Editing a minibinder against a clostridial protein

The target was a pyridoxamine 5'-phosphate oxidase N-terminal domain-containing protein from Clostridia.

Target sequence: MVITQEIKDTIAKAPFVPITTVSAQGEPHMIVVGKVAEIRDEDILGFGIYKMEVTQQNIKANGMMQVVIATMDGGPKGFRLSGKACIEEKLVLFKAEKVEMLL

Starting minibinder sequence: MKKIKKKLKKLFKENAKYFPFLENFVGVPYSPEEIAEIMANSLIEELEEQEDEEEIEELLENAEEIVEFSKEIYKILQ

Folding the sequences together gives this model.
């Protein structure tokens, strides 16, 4: 289990969510989204942003994705989640495989 | 809509000095100004998909929250 209750609580308080993908050529691409749309079982997060053209292209090429979750509410907490993503209809589904503490 | 986009770009540009923490958190070599532009453009894209006036207002409040959050992190990392 990578997405602990502490991380779920942090997601609920995060004011924005940076998402990073990488091209087939190794070029990083960052966007920010306002929130995580869904938290599913088995360490899966859903993101409901649909224009994300470069992000989607990178996901289709290699599925690599990184998500940063941070808050100051209740004290500083920050986590970097690394894993794999795919696109299902109107969602980016991200499966977290690794967590790093940032704060 | 055009006025809202201009407000978002201005808000993040004026507060870019508080964003260097994101380079470390994300692990990409962006300048503070590039981060500010990325954040503004990301929220503008999300804004362009909203039809509901309440969702638009929530997004604007969230943008101001992002700036206040960044100021707090900047203060901690001094």
């Amino acid at each position: 289990m990578v997405i602990t209750q502490e991380i779920k609580d942090t997601i609920a308080k995060a004011p924005f969510v940076p998402i990073t993908t990488v091209s087939a050529q190794g070029e990083p691409h960052m966007i920010v989204v306002g929130k995580v749309a869904e938290i599913r079982d088995e360490d899966i997060l859903g993101f409901g942003i649909y224009k994300m053209e470069v992000t989607q292209q990178n996901i289709k090429a290699n599925g690599m994705m990184q998500v940063v979750i941070a808050t100051m509410d209740g004290g500083p907490k920050g986590f970097r989640l690394s894993g794999k993503a795919c696109i299902e209809e109107k969602l980016v589904l991200f499966k977290a495989e690794k967590v790093e503490m940032l704060l | 809509m055009k006025k809202i986009k201009k407000k978002l770009k201005k808000l993040f540009k004026e507060n870019a000095k508080y964003f260097p923490f994101l380079e470390n958190f994300v692990g990409v070599p962006y300048s503070p100004e590039e981060i500010a532009e990325i954040m503004a453009n990301s929220l503008i894209e999300e804004l362009e998909e909203q039809e509901d006036e309440e969702e638009i207002e929530e997004l604007l409040e969230n943008a101001e929250e992002i700036v206040e959050f960044s100021k707090e992190i900047y203060k901690i990392l001094q």

All structures, and all judgments of whether an edit strengthened, weakened or preserved binding, were computed rather than measured.

The first candidate changed binder Val26 to Thr, and the computed result was far weaker binding. Val26, in helix 1, had rested against target Thr20 and Met30 and made a backbone hydrogen bond to target Gln66. The edited binder could not be placed reliably on the target. Threonine is about the size of valine but replaces a methyl group with a hydroxyl, so this design may have depended on nonpolar packing there. The starting design remained the current lead.

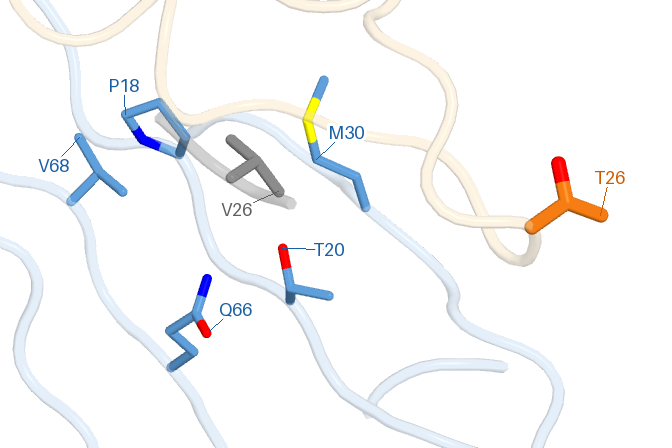
Binder Val26 to Thr, overlaid on the earlier pose, with the old side chain gray, the new one orange, and target Pro18, Thr20, Met30, Gln66 and Val68 blue. Each close-up shows one of several predicted models, with close polar atoms joined by dashes; some don't hold up in repeat predictions, and the text doesn't count them.

The next candidate combined Asn24 to Glu, Phe25 to Met and Val26 to Trp; predicted binding worsened sharply. Binder Phe25 had lain against target Val68, Leu102 and Leu103, and both it and Asn24 had made backbone hydrogen bonds to target Arg80. No dependable bound structure emerged. Removing a ring from that hydrophobic patch or crowding the adjacent position could have been responsible, but the edits were not separated.

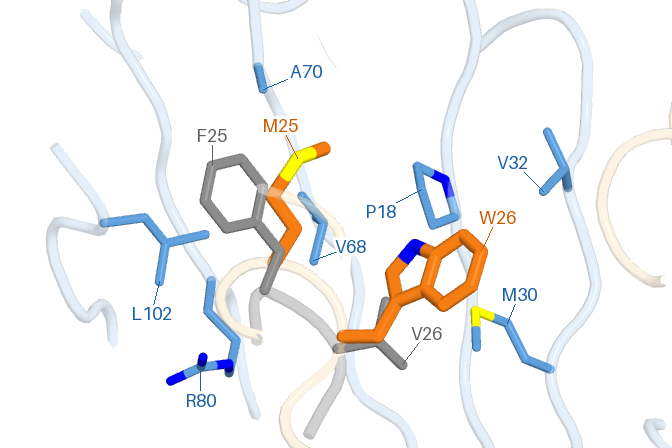
Binder Val26 to Trp and Phe25 to Met, with target residues including Met30, Val68, Arg80 and Leu102.

Glu45 to Tyr and Ile66 to Leu, in binder helices 2 and 3, were predicted to disfavor binding. Each position kept its partner, target Lys51 and Phe16 respectively. Elsewhere some packing was gained, but binder Val26 lost its hydrogen bond, binder Met39 left target Phe16, and binder Phe69 left target Pro15. Preserving contacts at the edited positions had not preserved those around them, and the current lead stood.

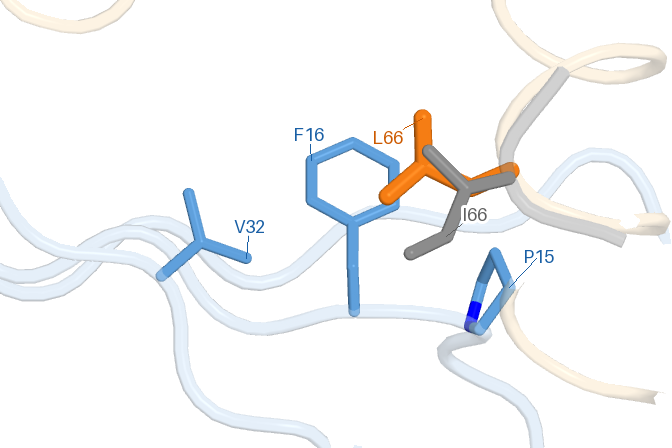
Binder Ile66 to Leu, with target Pro15, Phe16 and Val32.

For Glu45 to Lys with Phe69 to Trp, the calculation gave much weaker binding. Binder Lys45 still touched target Lys51, bringing like charges together. The larger ring of binder Trp69 retained target Phe16, Ala70, Thr71 and Met72 but lost Pro15, and the hydrogen bond to target Gln66 again disappeared. Charge repulsion and a poorer ring fit were both plausible causes. Neither edit was kept.

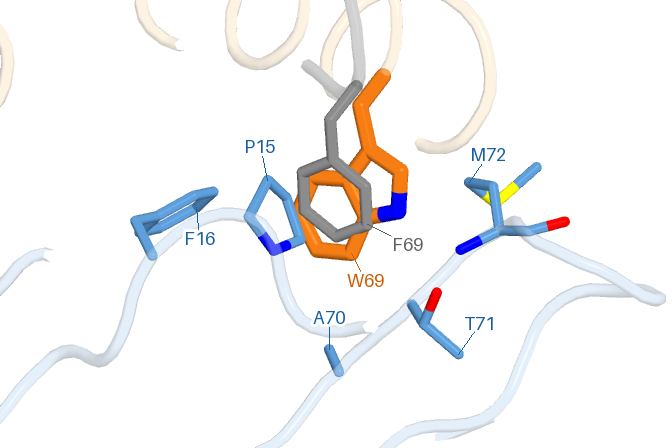
Binder Phe69 to Trp, with target Pro15, Phe16, Ala70, Thr71 and Met72.

Another candidate paired Ile38 to Leu with Ile66 to Tyr, and modelled binding worsened. Binder position 38 stayed against target Met30, and position 66 against target Phe16. Despite new packing elsewhere, the losses matched those of the earlier candidate containing Leu66, affecting binder Val26, Met39 and Phe69. The repetition suggested that the branched shape of Ile66 helped seat the binder, although neither candidate isolated it. Both edits were dropped.

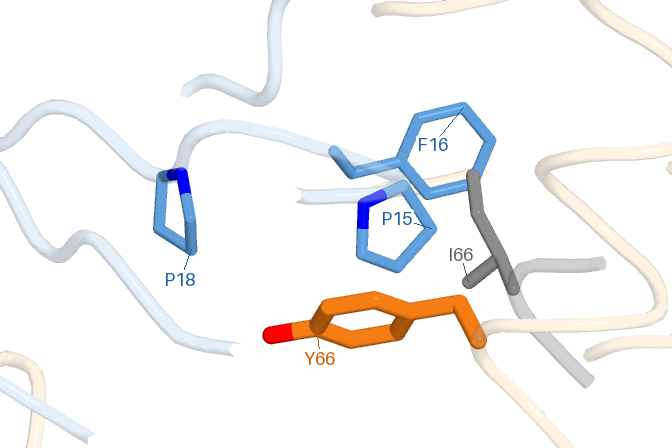
Binder Ile66 to Tyr, with target Pro15, Phe16 and Pro18.

Leu22 to Met, in binder helix 1, favored binding in the prediction. Leucine had contacted target Phe16 and Pro18; methionine kept these and also reached target Met30. Binder Ile35 now met target Met30 too, and binder Ile73 met target Leu103. The longer, unbranched side chain probably followed this hydrophobic surface more closely. This candidate became the current lead.

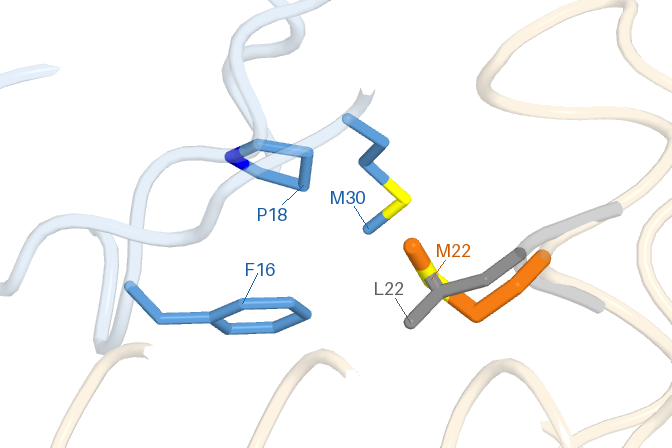
Binder Leu22 to Met, with target Phe16, Pro18 and Met30.

Computed binding for Glu49 to Met was essentially unaltered. Both the old and the new binder residue lay against target Tyr50. An aromatic ring can pack against the methylene groups of either side chain, so the negative charge appeared dispensable here. The edit was not carried forward.

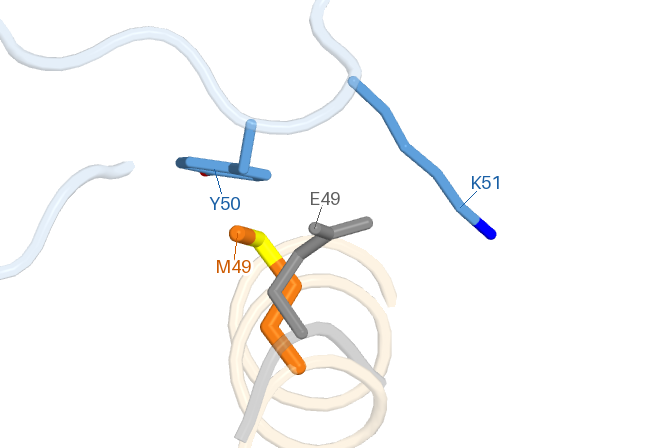
Binder Glu49 to Met, with target Tyr50 and Lys51.

At the neighboring position the edit was Glu48 to Trp, and predicted binding worsened greatly. Binder Glu48 had formed a salt bridge with target Lys51, whereas the tryptophan variant had no trustworthy placement. A bulky, neutral ring cannot replace a carboxylate in an ion pair, so the lost charge, the added bulk or both probably mattered. Glu48 stayed.

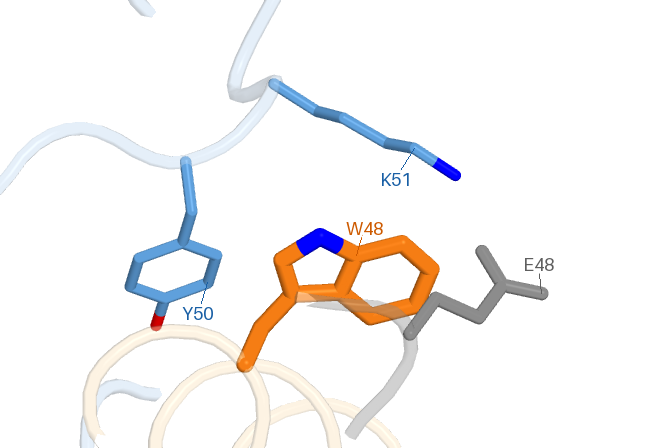
Binder Glu48 to Trp, overlaid on the earlier pose, with target Tyr50 and Lys51.

Phe25 to Gln and Ile73 to His, within the binder's contact surface, strongly disfavored modelled binding. Phe25 had covered target Val68, Leu102 and Leu103, while Ile73 had touched target Met72 and Leu103. The new complex was too uncertain for its contacts to be read. Both edits put polar groups where hydrophobic surfaces had met, which likely made burial less rewarding. The current lead was retained.

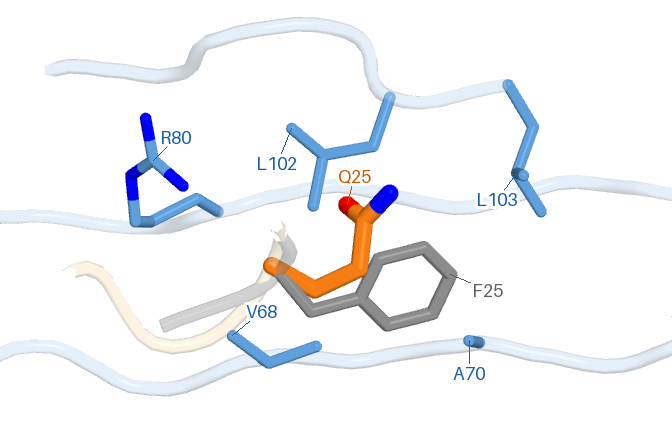
Binder Phe25 to Gln, with target Val68, Ala70, Arg80, Leu102 and Leu103.

Val26 to Thr was then computed on the lead carrying Met22, and gave far weaker predicted binding. Here binder Val26 had packed against target Met30 and hydrogen-bonded through the backbone to target Gln66. With threonine, the binder again found no convincing position. Met22 had evidently not been enough to make the more polar residue tolerable, and valine was retained.

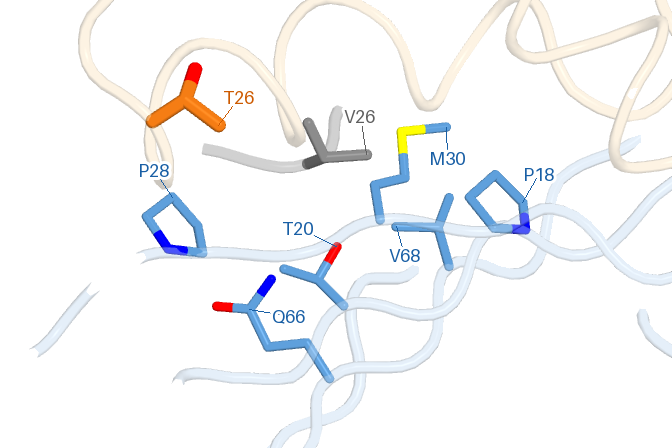
Binder Val26 to Thr, overlaid on the earlier pose, with target residues including Thr20, Met30 and Gln66.

The following candidate carried Glu46 to Gln, and predicted binding held about level. Binder Gln46 remained against target Tyr50 and added a hydrogen bond to the backbone of target Val32; an amide, unlike a carboxylate, can donate such a bond. However, the bond to target Gln66 and the contact of binder Met39 with target Phe16 were lost, perhaps cancelling the gain. The edit was not adopted.

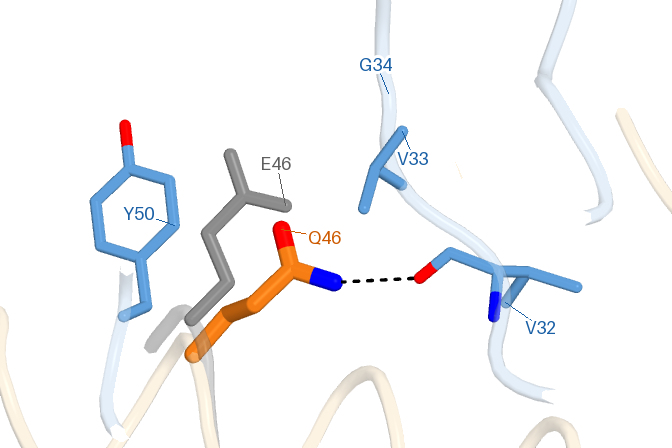
Binder Glu46 to Gln, with target Val32, Val33, Gly34 and Tyr50.

Glu49 to Gln, in binder helix 2, had a roughly neutral influence on predicted binding. Contact with target Tyr50 persisted. Since glutamate, methionine and glutamine performed alike, this position seemed to supply modest packing with little preference for charge or polarity. The current lead was unchanged.

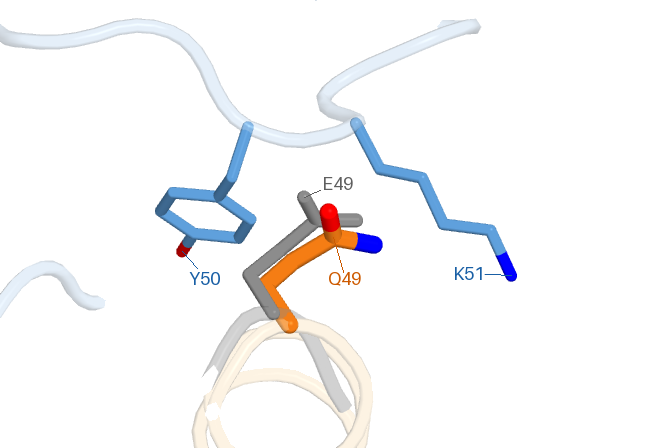
Binder Glu49 to Gln, with target Tyr50 and Lys51.

The calculation for Val26 to Asn with Ile66 to Tyr gave much weaker binding. The binder shifted on the target, and its Asn26 had no stable partner in place of target Met30 and Gln66. Binder Tyr66 touched target Pro18 as well as Phe16, while binder Met22 lost both and binder Asn24 lost its bond to target Arg80. Tyrosine may have displaced the methionine, or polar asparagine may have loosened helix 1. The pair was discarded.

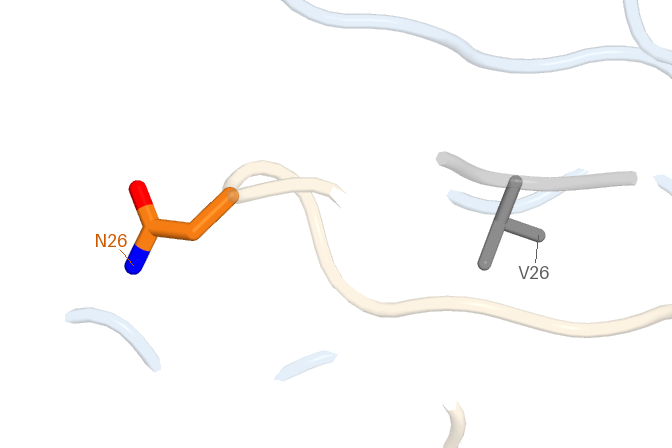
Binder Val26 to Asn, with the old binder overlaid on the new pose and no target residue near enough to be drawn.

Ser31 to Thr, Glu46 to Met and Asn62 to Leu were made together, and predicted binding improved. Binder loop position 31 had no persistent target contact before or after. Binder Met46 kept the contact with target Tyr50, and binder position 62 exchanged a hydrogen bond to the backbone of target Pro15 for packing against target Gly34. Nonpolar side chains cost less to remove from water, which may explain the gain, though no single edit could be credited. All three entered the current lead.

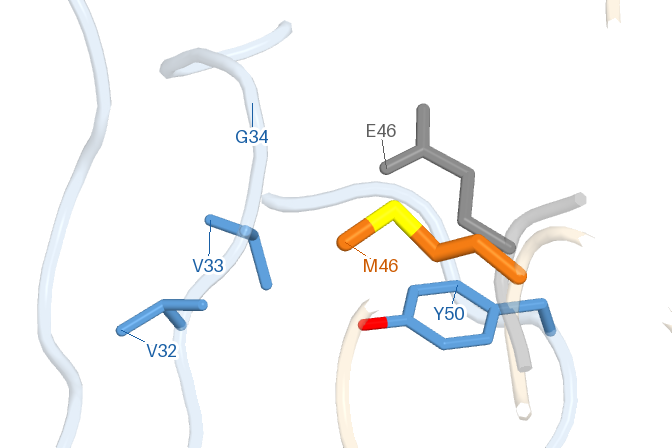
Binder Glu46 to Met, with target Val32, Val33, Gly34 and Tyr50.

Asn24 to Ile, Phe25 to Leu and Ile66 to Leu, all on the binder's contact face, disfavored binding in the model. The backbone bonds to target Arg80 survived, Leu25 kept the partners of phenylalanine, and Leu66 touched target Val32 in addition to Phe16. These local contacts did not explain the decline. Leucine may have filled the patch at position 25 less fully, and losses elsewhere, including binder Ile73 against target Leu103, may have contributed. None of the edits was kept.

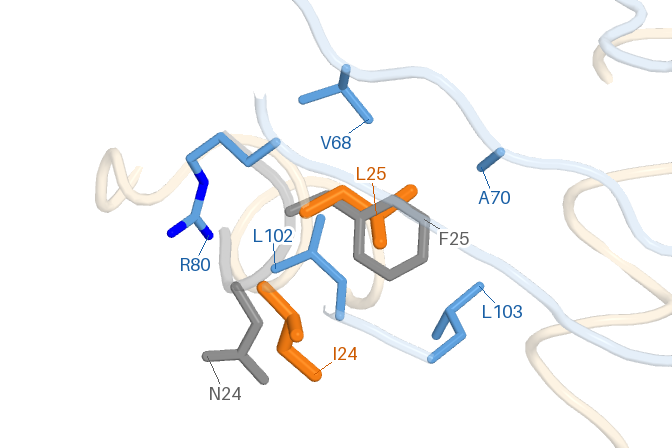
Binder Phe25 to Leu and Asn24 to Ile, with target Val68, Ala70, Arg80, Leu102 and Leu103.

For Val26 to Thr with Tyr30 to Trp, the computed result was tighter binding. In this lead, binder Val26 had touched only target Met30; Thr26 gave that up and restored the backbone hydrogen bond to target Gln66. Binder Trp30 lost tyrosine's hydrogen bond to the backbone of target Met30 but spread across target Pro28, His29 and Met30. Nearby packing also changed, with binder Phe25 gaining target Ala70 and binder Met22 leaving target Phe16.

Threonine alone had twice been very unfavorable. The broader ring may have supplied packing that made valine unnecessary, although the edits at binder positions 31, 46 and 62 had also changed the background. Trp30 was never tested alone, so Thr26 may have helped or merely been tolerated. The candidate became the current lead.

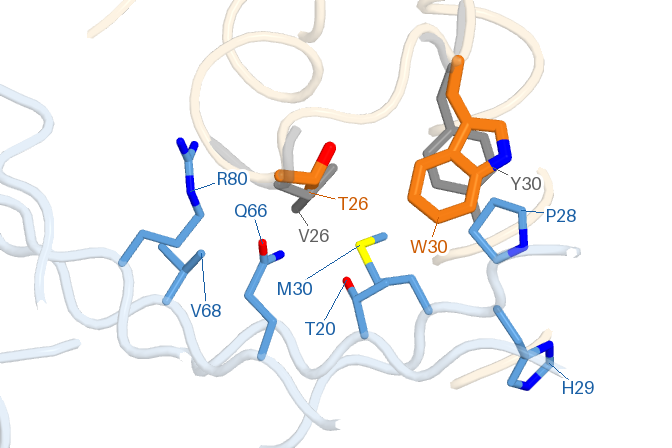
Binder Val26 to Thr and Tyr30 to Trp, with target residues including Pro28, His29, Met30 and Gln66.

A further candidate combined Lys9 to Arg, Glu72 to Pro and Ile73 to Met, and modelled binding held about steady. Binder position 9 had no lasting target contact in either form. Binder Pro72 kept the contact with target Met72, which binder Met73 now reached in addition to target Leu103. Proline tends to strain a helix and may have offset the added packing, or all three edits may have mattered little. They were not adopted.

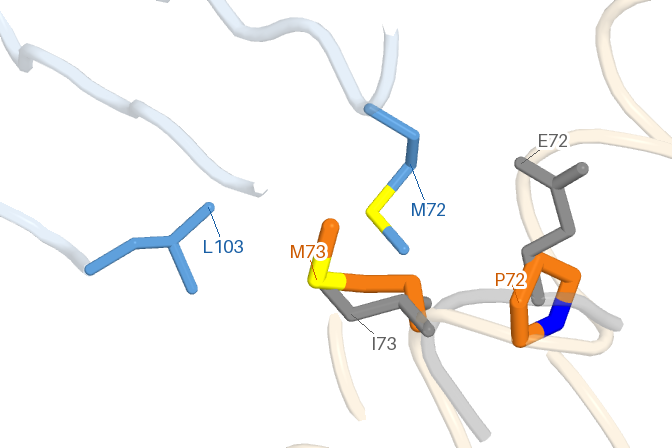
Binder Ile73 to Met and Glu72 to Pro, with target Met72 and Leu103.

The best design overall therefore carried Leu22 to Met, Val26 to Thr, Tyr30 to Trp, Ser31 to Thr, Glu46 to Met and Asn62 to Leu. It was predicted to bind far better than the starting design, and its interface was modelled with confidence.

Final minibinder sequence: MKKIKKKLKKLFKENAKYFPFMENFTGVPWTPEEIAEIMANSLIEMLEEQEDEEEIEELLELAEEIVEFSKEIYKILQ

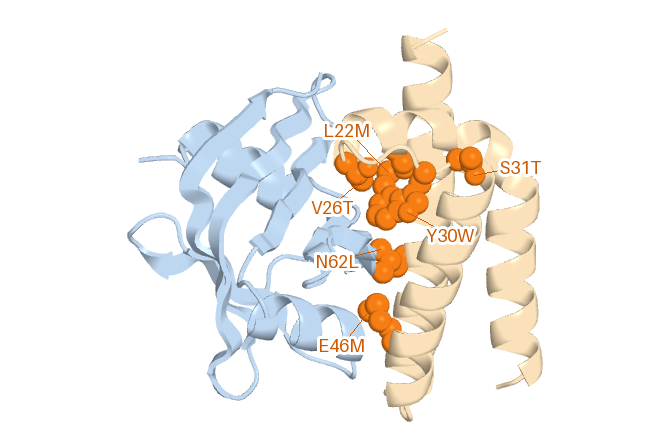
The whole final complex, with the target pale blue, the binder pale orange, and side chains that differ from the start as orange spheres.

Against this target, the predictions favored broad hydrophobic packing supported by well-placed polar bonds. In binder helix 1 and the following loop, that meant a flexible methionine at 22 against target Pro18 and Met30, phenylalanine at 25 against target Val68, Ala70, Leu102 and Leu103, and a large aromatic ring at 30 over target Pro28 through Met30. Binder positions 24 to 26 supplied backbone hydrogen bonds to target Arg80 and Gln66. Valine suited position 26 in the earlier leads, and threonine fared well only in the later background with Trp30.

In binder helix 2, the predictions favored glutamate at 48 to pair with target Lys51. Positions 46 and 49, beside target Tyr50, accepted glutamate, glutamine or methionine. In helix 3, the preferred design set nonpolar Leu62, Ile66 and Phe69 around target Phe16.

The clearest edits to avoid were tryptophan at binder position 48 and threonine at 26 without supporting changes. On the less direct evidence of combined edits, the predictions also argued against replacing binder Phe25 or Ile66, enlarging Phe69, putting asparagine or tryptophan at 26, or placing a positive charge at 45 beside target Lys51.